# Side-chain preferences of a nanobody designed against a DUF4936 protein

The target is a DUF4936 domain-containing protein from Betaproteobacteria.

Target sequence: MQTLFVYYKLPVTEHDKWRPQVEAFQNELRQKWSGLSTSLMQRPEATPEGIETWMEIYSHEKGVTQEIMDSIAALAIAHGLPPKRMAEFFIPLR

Starting nanobody, numbered sequentially along the chain: EVQLVESGGGLVQPGGSLRLSCAASGYTYLINAMGWYRQAPGKGREFVAAITRKGTAYYADSVKGRFTISRDNSKNTVYLQMNSLRAEDTAVYYCAALAMSPEIYTYWGQGTQVTVSS

A model of the two together, with the target as the first chain:
Amino acid sequence: MQTLFVYYKLPVTEHDKWRPQVEAFQNELRQKWSGLSTSLMQRPEATPEGIETWMEIYSHEKGVTQEIMDSIAALAIAHGLPPKRMAEFFIPLR
Amino acid sequence: EVQLVESGGGLVQPGGSLRLSCAASGYTYLINAMGWYRQAPGKGREFVAAITRKGTAYYADSVKGRFTISRDNSKNTVYLQMNSLRAEDTAVYYCAALAMSPEIYTYWGQGTQVTVSS
């Protein structure tokens, strides 16, 4: 069962700009996909240079399928989201 | 890599129709979704429509009911059927493709001009 992690860095000065956009994006995804869980997390502190690291986490009881990933991509096109995003899949330790 | 080639722009009268096409080439299996943005003179780029591989579509409120996005997976091509065109639809229309590789990346076409004028 795959879990999707999406992470990126952004300036502390842009926190309030991006937060509502990412939250709206995740809310719309949950409305379209029954059983999809989302989280939005950050590292506890920004760097001395004023850079935050955010982590979006997506999970579903049947895993993040290709259809869910395609919906994430289509809605990401539709929303203004933070740039330079990294996406990684993890499974439970075997 | 992925390359996007747009076509179908042009001059049309208000109330008219145009169909835009965007053909994807290269590593197209990496593409999770495709869509359209537009940019009018003196304005920022705005979202128009997006579609998944299975055909689930999303639209900006300003175009709902007038524009239809569709795709032909056998040709790796996405279409934007634009009906009931208005002067405010005048813009450069850009095709976009988003890949969820280790780095999430958006590929852009060169843009095609749509002009709605009497």

All structures and binding effects described here are inferred by computation, not observed in experiments.

## CDR2 and CDR3 at the target's helix and strand

The first mutant combines Ala50Pro in the binder's CDR2 with Ile104Phe in CDR3, and is expected to be a weaker binder than the starting sequence, which remains the working design. Pro50 still rests on the target's helical Ala74 and Ile77. Phe104 keeps isoleucine's contacts with the target's strand residues Val6, Arg85 and Ala87, including a backbone hydrogen bond to Arg85. The binder's framework Phe47 loses contact with target Ile77, but neither replacement can be blamed individually.

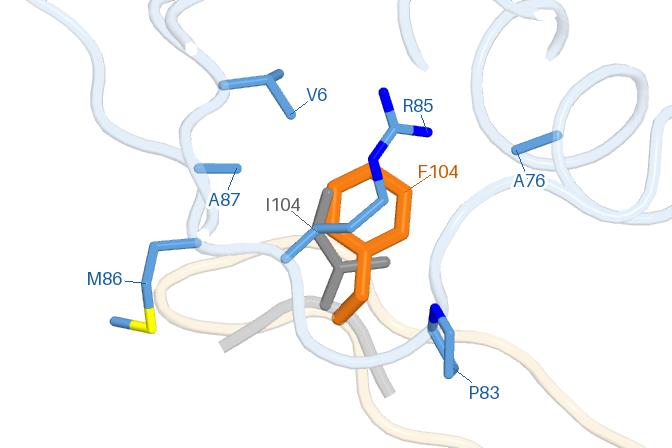
Ile104Phe near target Val6, Arg85 and Ala87, with the old side chain gray, the new one orange and target residues blue. The close-ups each come from a single predicted structure, whose polar contacts are dashed; only those that persist from model to model count as bonds in the text.

Thr52Tyr in CDR2, together with Glu103Asp in CDR3, is strongly disfavored by the calculation. Thr52 lies against target Asp70 and Glu103 against target Met86, whereas the mutant has no reliable docked position. The ring may crowd the helix, or the shorter acid may lose useful reach.

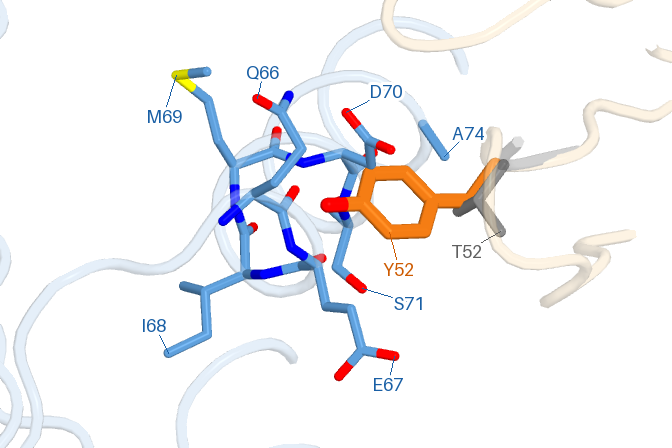
Thr52Tyr, overlaid on the earlier design's pose, near target Asp70, Ser71 and Ala74.

For Leu98Asn in CDR3, the predicted effect is strongly negative. Leucine covers a nonpolar patch formed by target Ala73, Ala76 and Ile77, and with asparagine no convincing complex forms. An amide buried here would probably give up its hydrogen bonds to water without finding new partners.

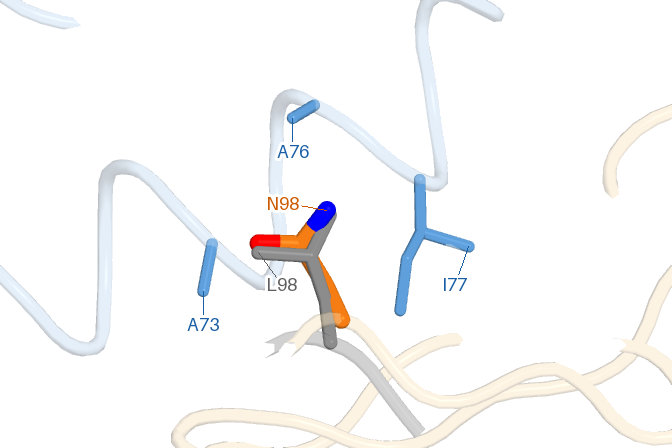
Leu98Asn beside target Ala73, Ala76 and Ile77.

A mutant carrying Ala33Lys in CDR1 and Leu98Ala, Pro102Ile and Glu103Asp in CDR3 is expected to be a much weaker binder. Its placement is uncertain. Lysine puts a long, charged chain where alanine meets target Ala73 and Ala74, while Ala98 removes most of leucine's nonpolar surface. The other replacements alter the segment that hydrogen-bonds to the backbone of target Ala87 and touches Met86. Any of these could contribute.

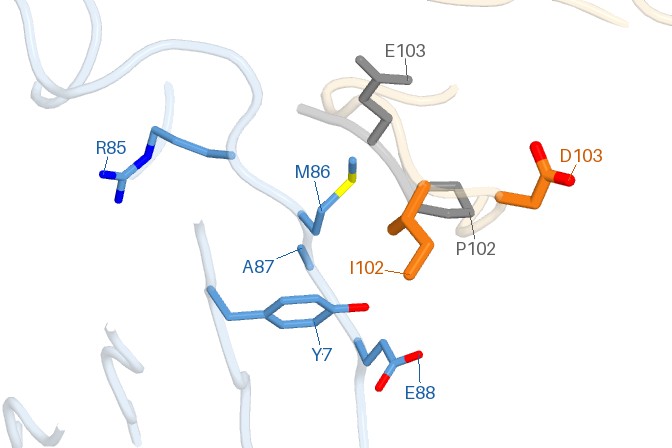
Pro102Ile and Glu103Asp near target Arg85, Met86 and Ala87.

Combining Ala33Lys, Ala50Phe, Tyr58Phe and Glu103Trp is expected to hurt greatly. The model cannot settle on a binding arrangement. The binder's Ala33 and Ala50 both sit against target Ala74 and may have little room to grow. The mutant also removes the hydroxyl from CDR2's Tyr58, which contacts target Lys32, Ala74 and Leu75, and adds bulk beside target Met86, so the cause is unresolved.

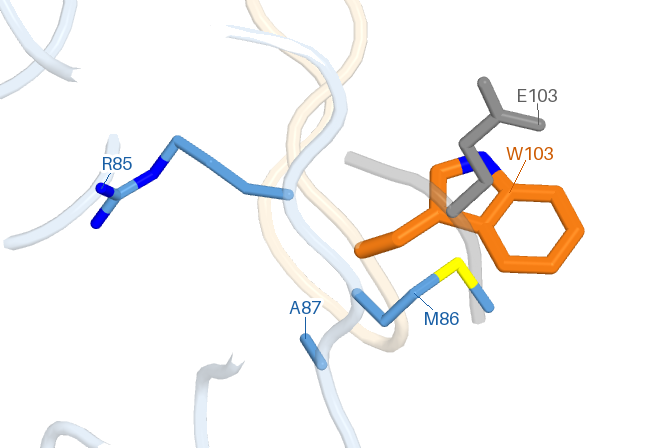
Glu103Trp, overlaid on the earlier design's pose, beside target Arg85, Met86 and Ala87.

## The polar end of the helix

Thr52Gln is expected to make essentially no difference and is not carried forward. Glutamine keeps threonine's contact with target Asp70, reaches Ser71 and Ala74, and hydrogen-bonds to Ser71. The binder's Tyr58 exchanges its packing against target Lys32 for a hydrogen bond. Additional contacts thus need not yield a predicted gain.

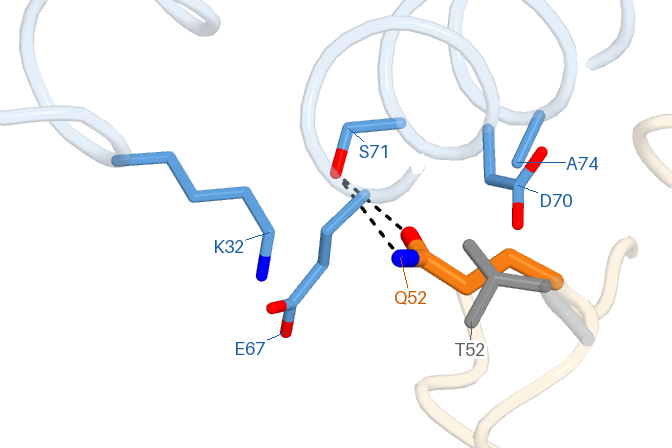
Thr52Gln near target Lys32, Asp70, Ser71 and Ala74.

The calculation strongly disfavors Lys54Tyr in CDR2. Lysine only grazes target Glu67, whereas tyrosine lies against it. Losing a positive charge near an acid is an obvious suspect, but these contacts do not establish why the penalty is so large.

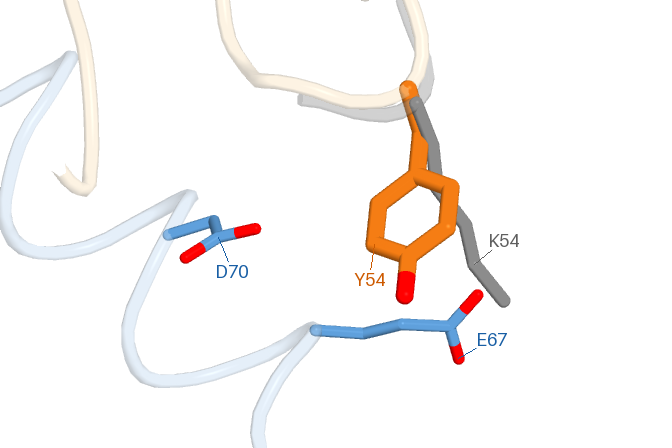
Lys54Tyr beside target Glu67 and Asp70.

With Ala50Gly, Lys54Asp, Ser101Thr and Pro102Asp together, the predicted effect is severely negative. No dependable complex emerges. Glycine removes the methyl group that meets target Ala74 and Ile77, and Asp54 brings a negative charge toward target Glu67. The CDR3 replacements lie beside target Ala87, which Ser101 only brushes and Pro102 binds through its backbone. Their separate effects are unknown.

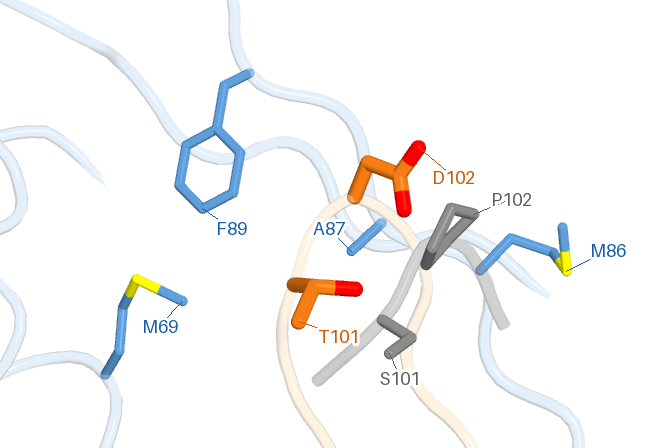
Pro102Asp and Ser101Thr near target Met86, Ala87 and Phe89.

Asn32Tyr in CDR1 is expected to give a far weaker binder. Asparagine hydrogen-bonds to target Asp70 and touches Ala73, while the tyrosine mutant cannot be placed with confidence. A rigid ring may be unable to present its hydrogen-bond donor to the acid without disturbing the fit.

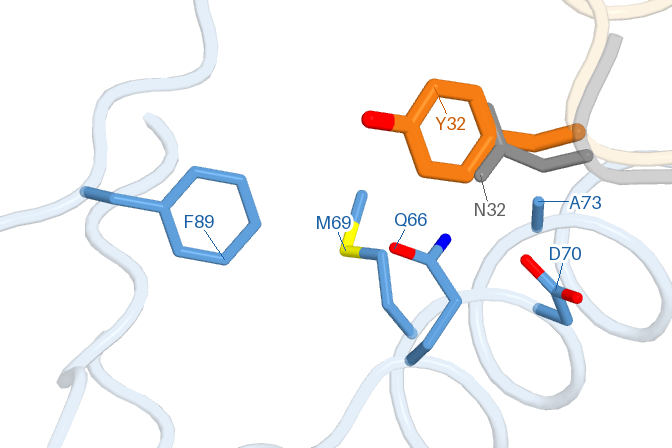
Asn32Tyr near target Gln66, Met69, Asp70 and Ala73.

Pairing Lys54Gln with Ile104Phe is expected to hurt substantially. Gln54 makes closer contact with target Glu67 than lysine does and hydrogen-bonds to Asp70, while Phe104 again reproduces isoleucine's contacts with the strands. These apparently reasonable interactions leave the outcome unexplained.

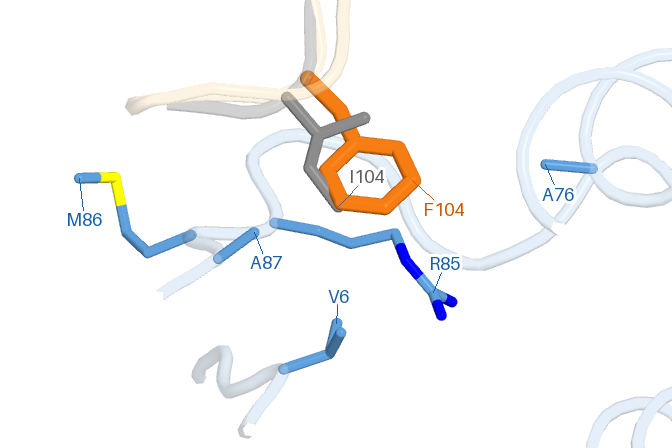
Ile104Phe near target Val6, Arg85 and Ala87.

## Nonpolar surfaces of the helix and sheet

Leu98Phe is heavily disfavored by the calculation. Leucine's fit against target Ala73, Ala76 and Ile77 gives way to an uncertain pose. Since phenylalanine is also nonpolar, the patch appears to select for size and shape as well as hydrophobicity.

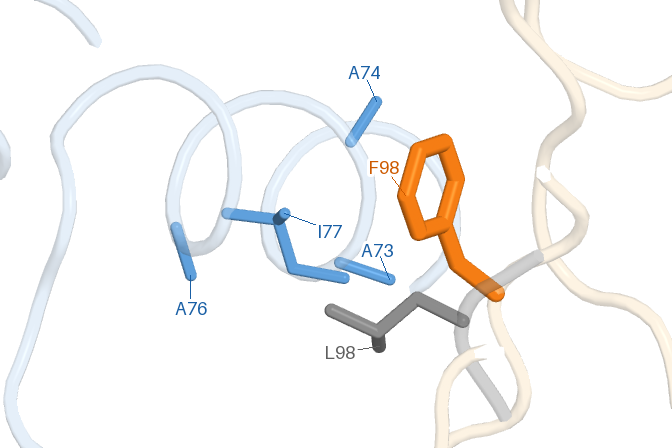
Leu98Phe beside target Ala73, Ala74, Ala76 and Ile77.

The mutant with Asn32Arg, Lys54Ser, Pro102Gly and Ile104Trp is expected to be a stronger binder, and it becomes the working design. Arg32 turns asparagine's hydrogen bond with target Asp70 into a salt bridge, hydrogen-bonds to Gln66 and contacts Met69 instead of Ala73. Ser54 only skims target Asp70, and Gly102 preserves the backbone bond to target Ala87. Trp104 retains isoleucine's interactions and extends to target Leu4, Met69 and Ile72, spanning sheet and helix.

Farther along CDR3, Tyr105 now meets target Lys84, and Thr106 touches target Pro83 and forms a backbone hydrogen bond with it. The binder's Phe47 and Tyr58 lose their packing against target Ile77 and Lys32, respectively. Charge pairing and better nonpolar filling plausibly outweigh these losses, although no replacement is tested alone.

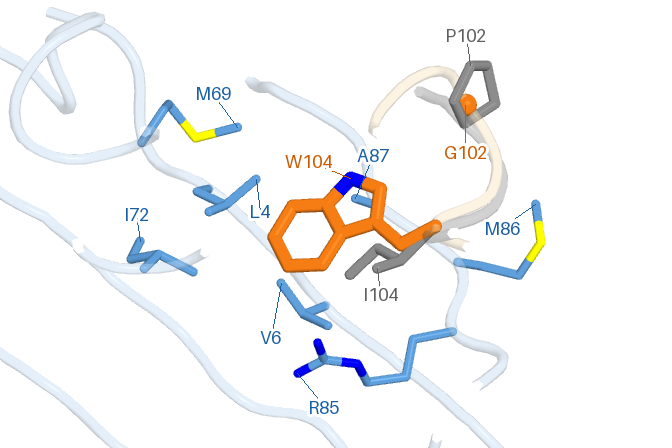
Ile104Trp and Pro102Gly among target Leu4, Val6, Met69, Ile72, Arg85 and Ala87.

Adding Ala33Leu and Thr52Ser has a strongly negative predicted effect. Leu33 still contacts target Ala73 and Ala74, and Ser52 still meets Asp70, but their surroundings shift. The binder's framework Tyr37 loses its hydrogen bond to the backbone of target Ile77, Ala50 leaves that same residue, and Arg32 moves from target Met69 toward Gln66. New contacts by the binder's Phe47 and Tyr58 apparently do not compensate. The larger leucine may displace the helix, though serine could share responsibility.

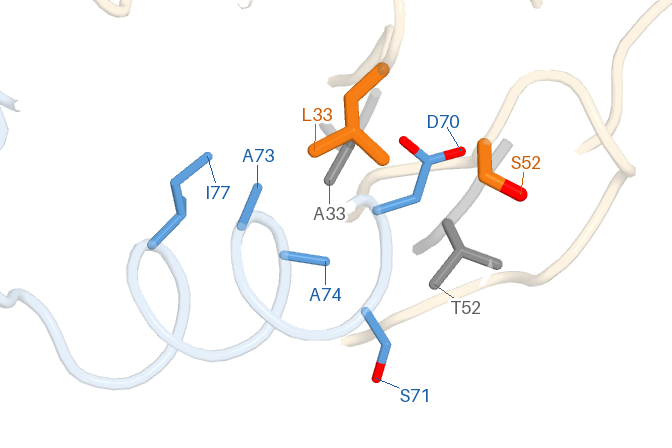
Ala33Leu and Thr52Ser near target Asp70, Ala73 and Ala74.

Ala33Arg with Gly35Trp, both in CDR1, is expected to produce a much weaker binder. The modelled complex is no longer trustworthy. Ala33 fits against target Ala73 and Ala74, and Gly35 lies just within reach of target Ile77, so such large side chains probably obstruct the helix's close approach.

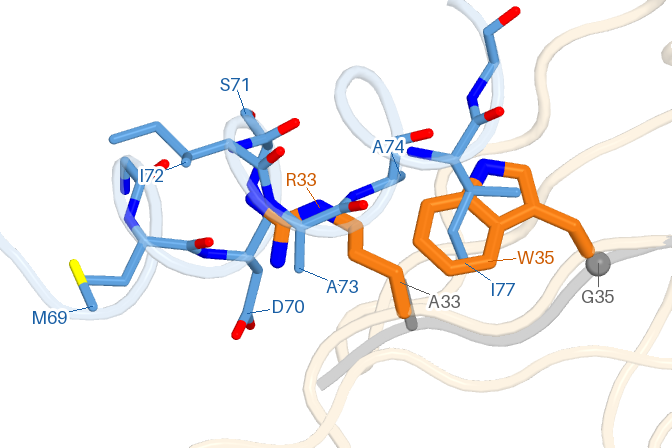
Ala33Arg and Gly35Trp, overlaid on the earlier design's pose, near target Ala73, Ala74 and Ile77.

The combination of Ala33Asp, Arg53Tyr, Leu98Val and Glu103Met is strongly disfavored in the calculation. It too lacks a well-defined pose. Asp33 places a charge against the target's helical alanines, Tyr53 removes a positive charge near target Asp70, and Val98 shortens the reach toward target Ala73 and Ile77. Met103 changes the partner of target Met86. The penalty cannot be divided among them.

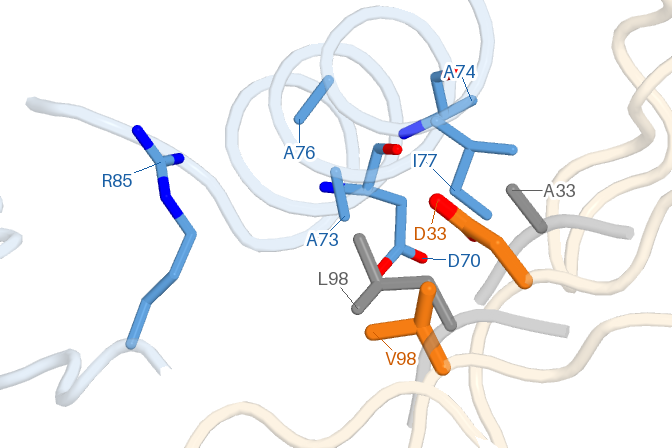
Ala33Asp and Leu98Val near target Asp70, Ala73, Ala74 and Ile77.

Ala50Asn alone is expected to hurt badly. Asparagine gives up alanine's contact with target Ile77 to lie against Ala74 and hydrogen-bond to its backbone. The binder gains contacts around target Glu67, Asp70 and Ser71, but Tyr37 loses its bond to target Ile77, Ala33 leaves target Ala73, and Met100 leaves target Ile72. The new polar interactions seem to come at the expense of a close nonpolar fit.

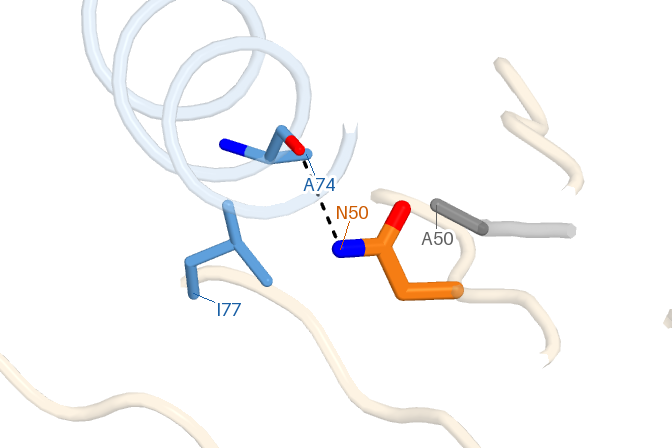
Ala50Asn beside target Ala74 and Ile77.

Leu98Ile gives a mutant that is expected to be a weaker binder. Isoleucine keeps the contacts with target Ala73 and Ile77, but the binder's Met100 loses target Ile72 and Ala73, and Trp104 loses target Leu4. Gains by the binder's Arg32, Phe47 and Arg53 appear insufficient. Branching closer to the backbone may shift the rest of CDR3.

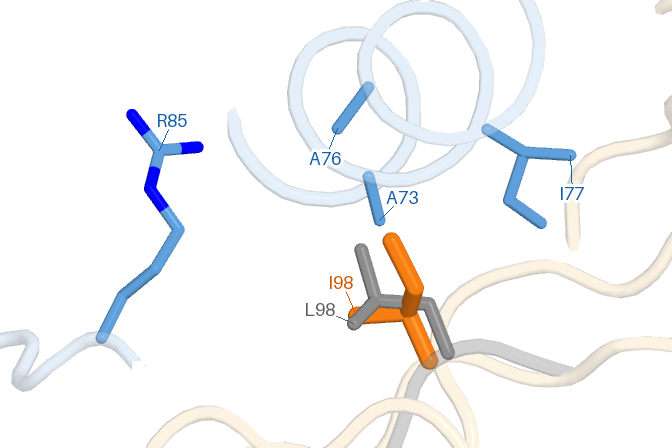
Leu98Ile near target Ala73, Ala76 and Ile77.

## The CDR2 and CDR3 edges

Introduced into the present working design, Thr52Gln is favored by the calculation and is carried forward. Glutamine contacts target Asp70 as threonine does, and the binder's Tyr58 gains a hydrogen bond to target Lys32. When this replacement was neutral, the same bond displaced a packing contact with Lys32. That contact is already absent here, which may explain the different outcome.

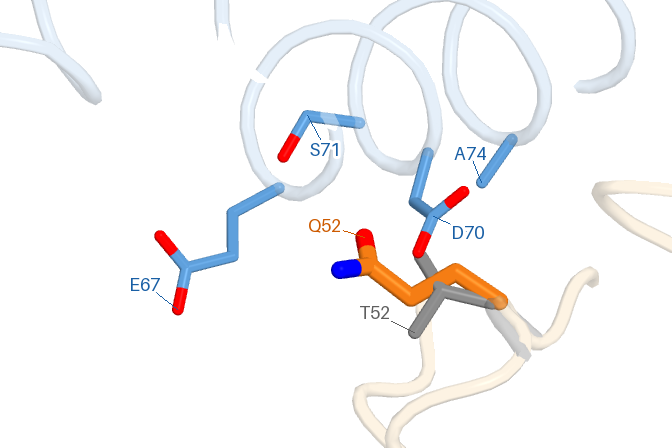
Thr52Gln near target Glu67, Asp70, Ser71 and Ala74.

Gly102Ser together with Tyr105Arg is expected to help, and both enter the working design. Serine keeps the backbone hydrogen bond to target Ala87 and may make the loop less flexible than glycine does. Arg105, however, trades tyrosine's packing against target Lys84 for a positive charge close to that lysine, which would ordinarily be repulsive. The contacts do not explain the gain.

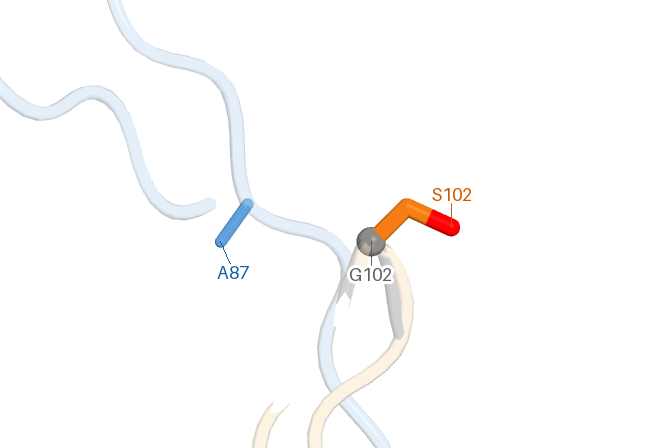
Gly102Ser beside target Ala87.

## The resulting interface

This last mutant is the best design overall. It has a confidently modelled interface and is expected to be a much stronger binder than the start, from which it differs by Asn32Arg, Thr52Gln, Lys54Ser, Pro102Ser, Ile104Trp and Tyr105Arg.

Final sequence: EVQLVESGGGLVQPGGSLRLSCAASGYTYLIRAMGWYRQAPGKGREFVAAIQRSGTAYYADSVKGRFTISRDNSKNTVYLQMNSLRAEDTAVYYCAALAMSSEWRTYWGQGTQVTVSS

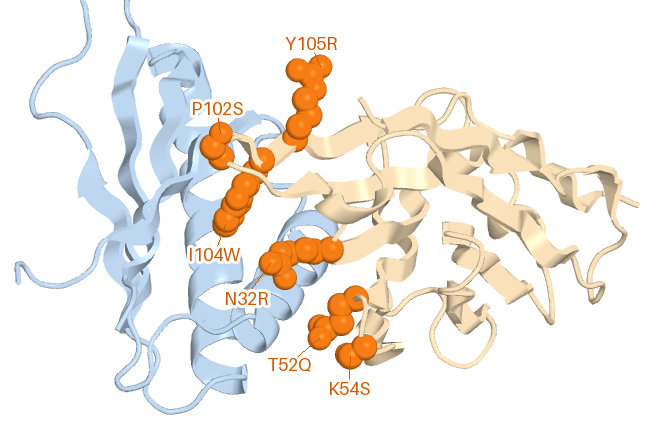
The final complex, with the target pale blue, the binder pale orange and side chains that differ from the start shown as orange spheres.

The predictions favor a close, nonpolar fit to the target helix around Ala73, Ala74 and Ile77. The binder supplies this with small side chains at Ala33 and Ala50 and with leucine at position 98, where even isoleucine is disfavored. Its Met100 covers target Ile72 and Ala73, and its Tyr37 hydrogen-bonds to the backbone of target Ile77 and Gly80.

At the helix's polar end, the favored design offers flexible hydrogen-bond donors and positive charge. The binder's Arg32 and Arg53 form salt bridges with target Asp70, Gln52 lies alongside, and Tyr58 hydrogen-bonds to target Lys32.

Along the target's strand and adjoining loop, binder residues 102, 104 and 106 make backbone hydrogen bonds to Ala87, Arg85 and Pro83, and the binder's Glu103 pairs with target Lys84. The large nonpolar ring of Trp104 reaches between sheet and helix, although its benefit is predicted only in combination with other replacements.

The calculations argue against tyrosine at binder positions 32 and 54, a polar or aromatic side chain at 98, and asparagine at 50. Every mutant with a larger residue at 33 is also disfavored, though always alongside other changes. Above all, the predictions discourage gaining a polar contact at the cost of the fit along the helix.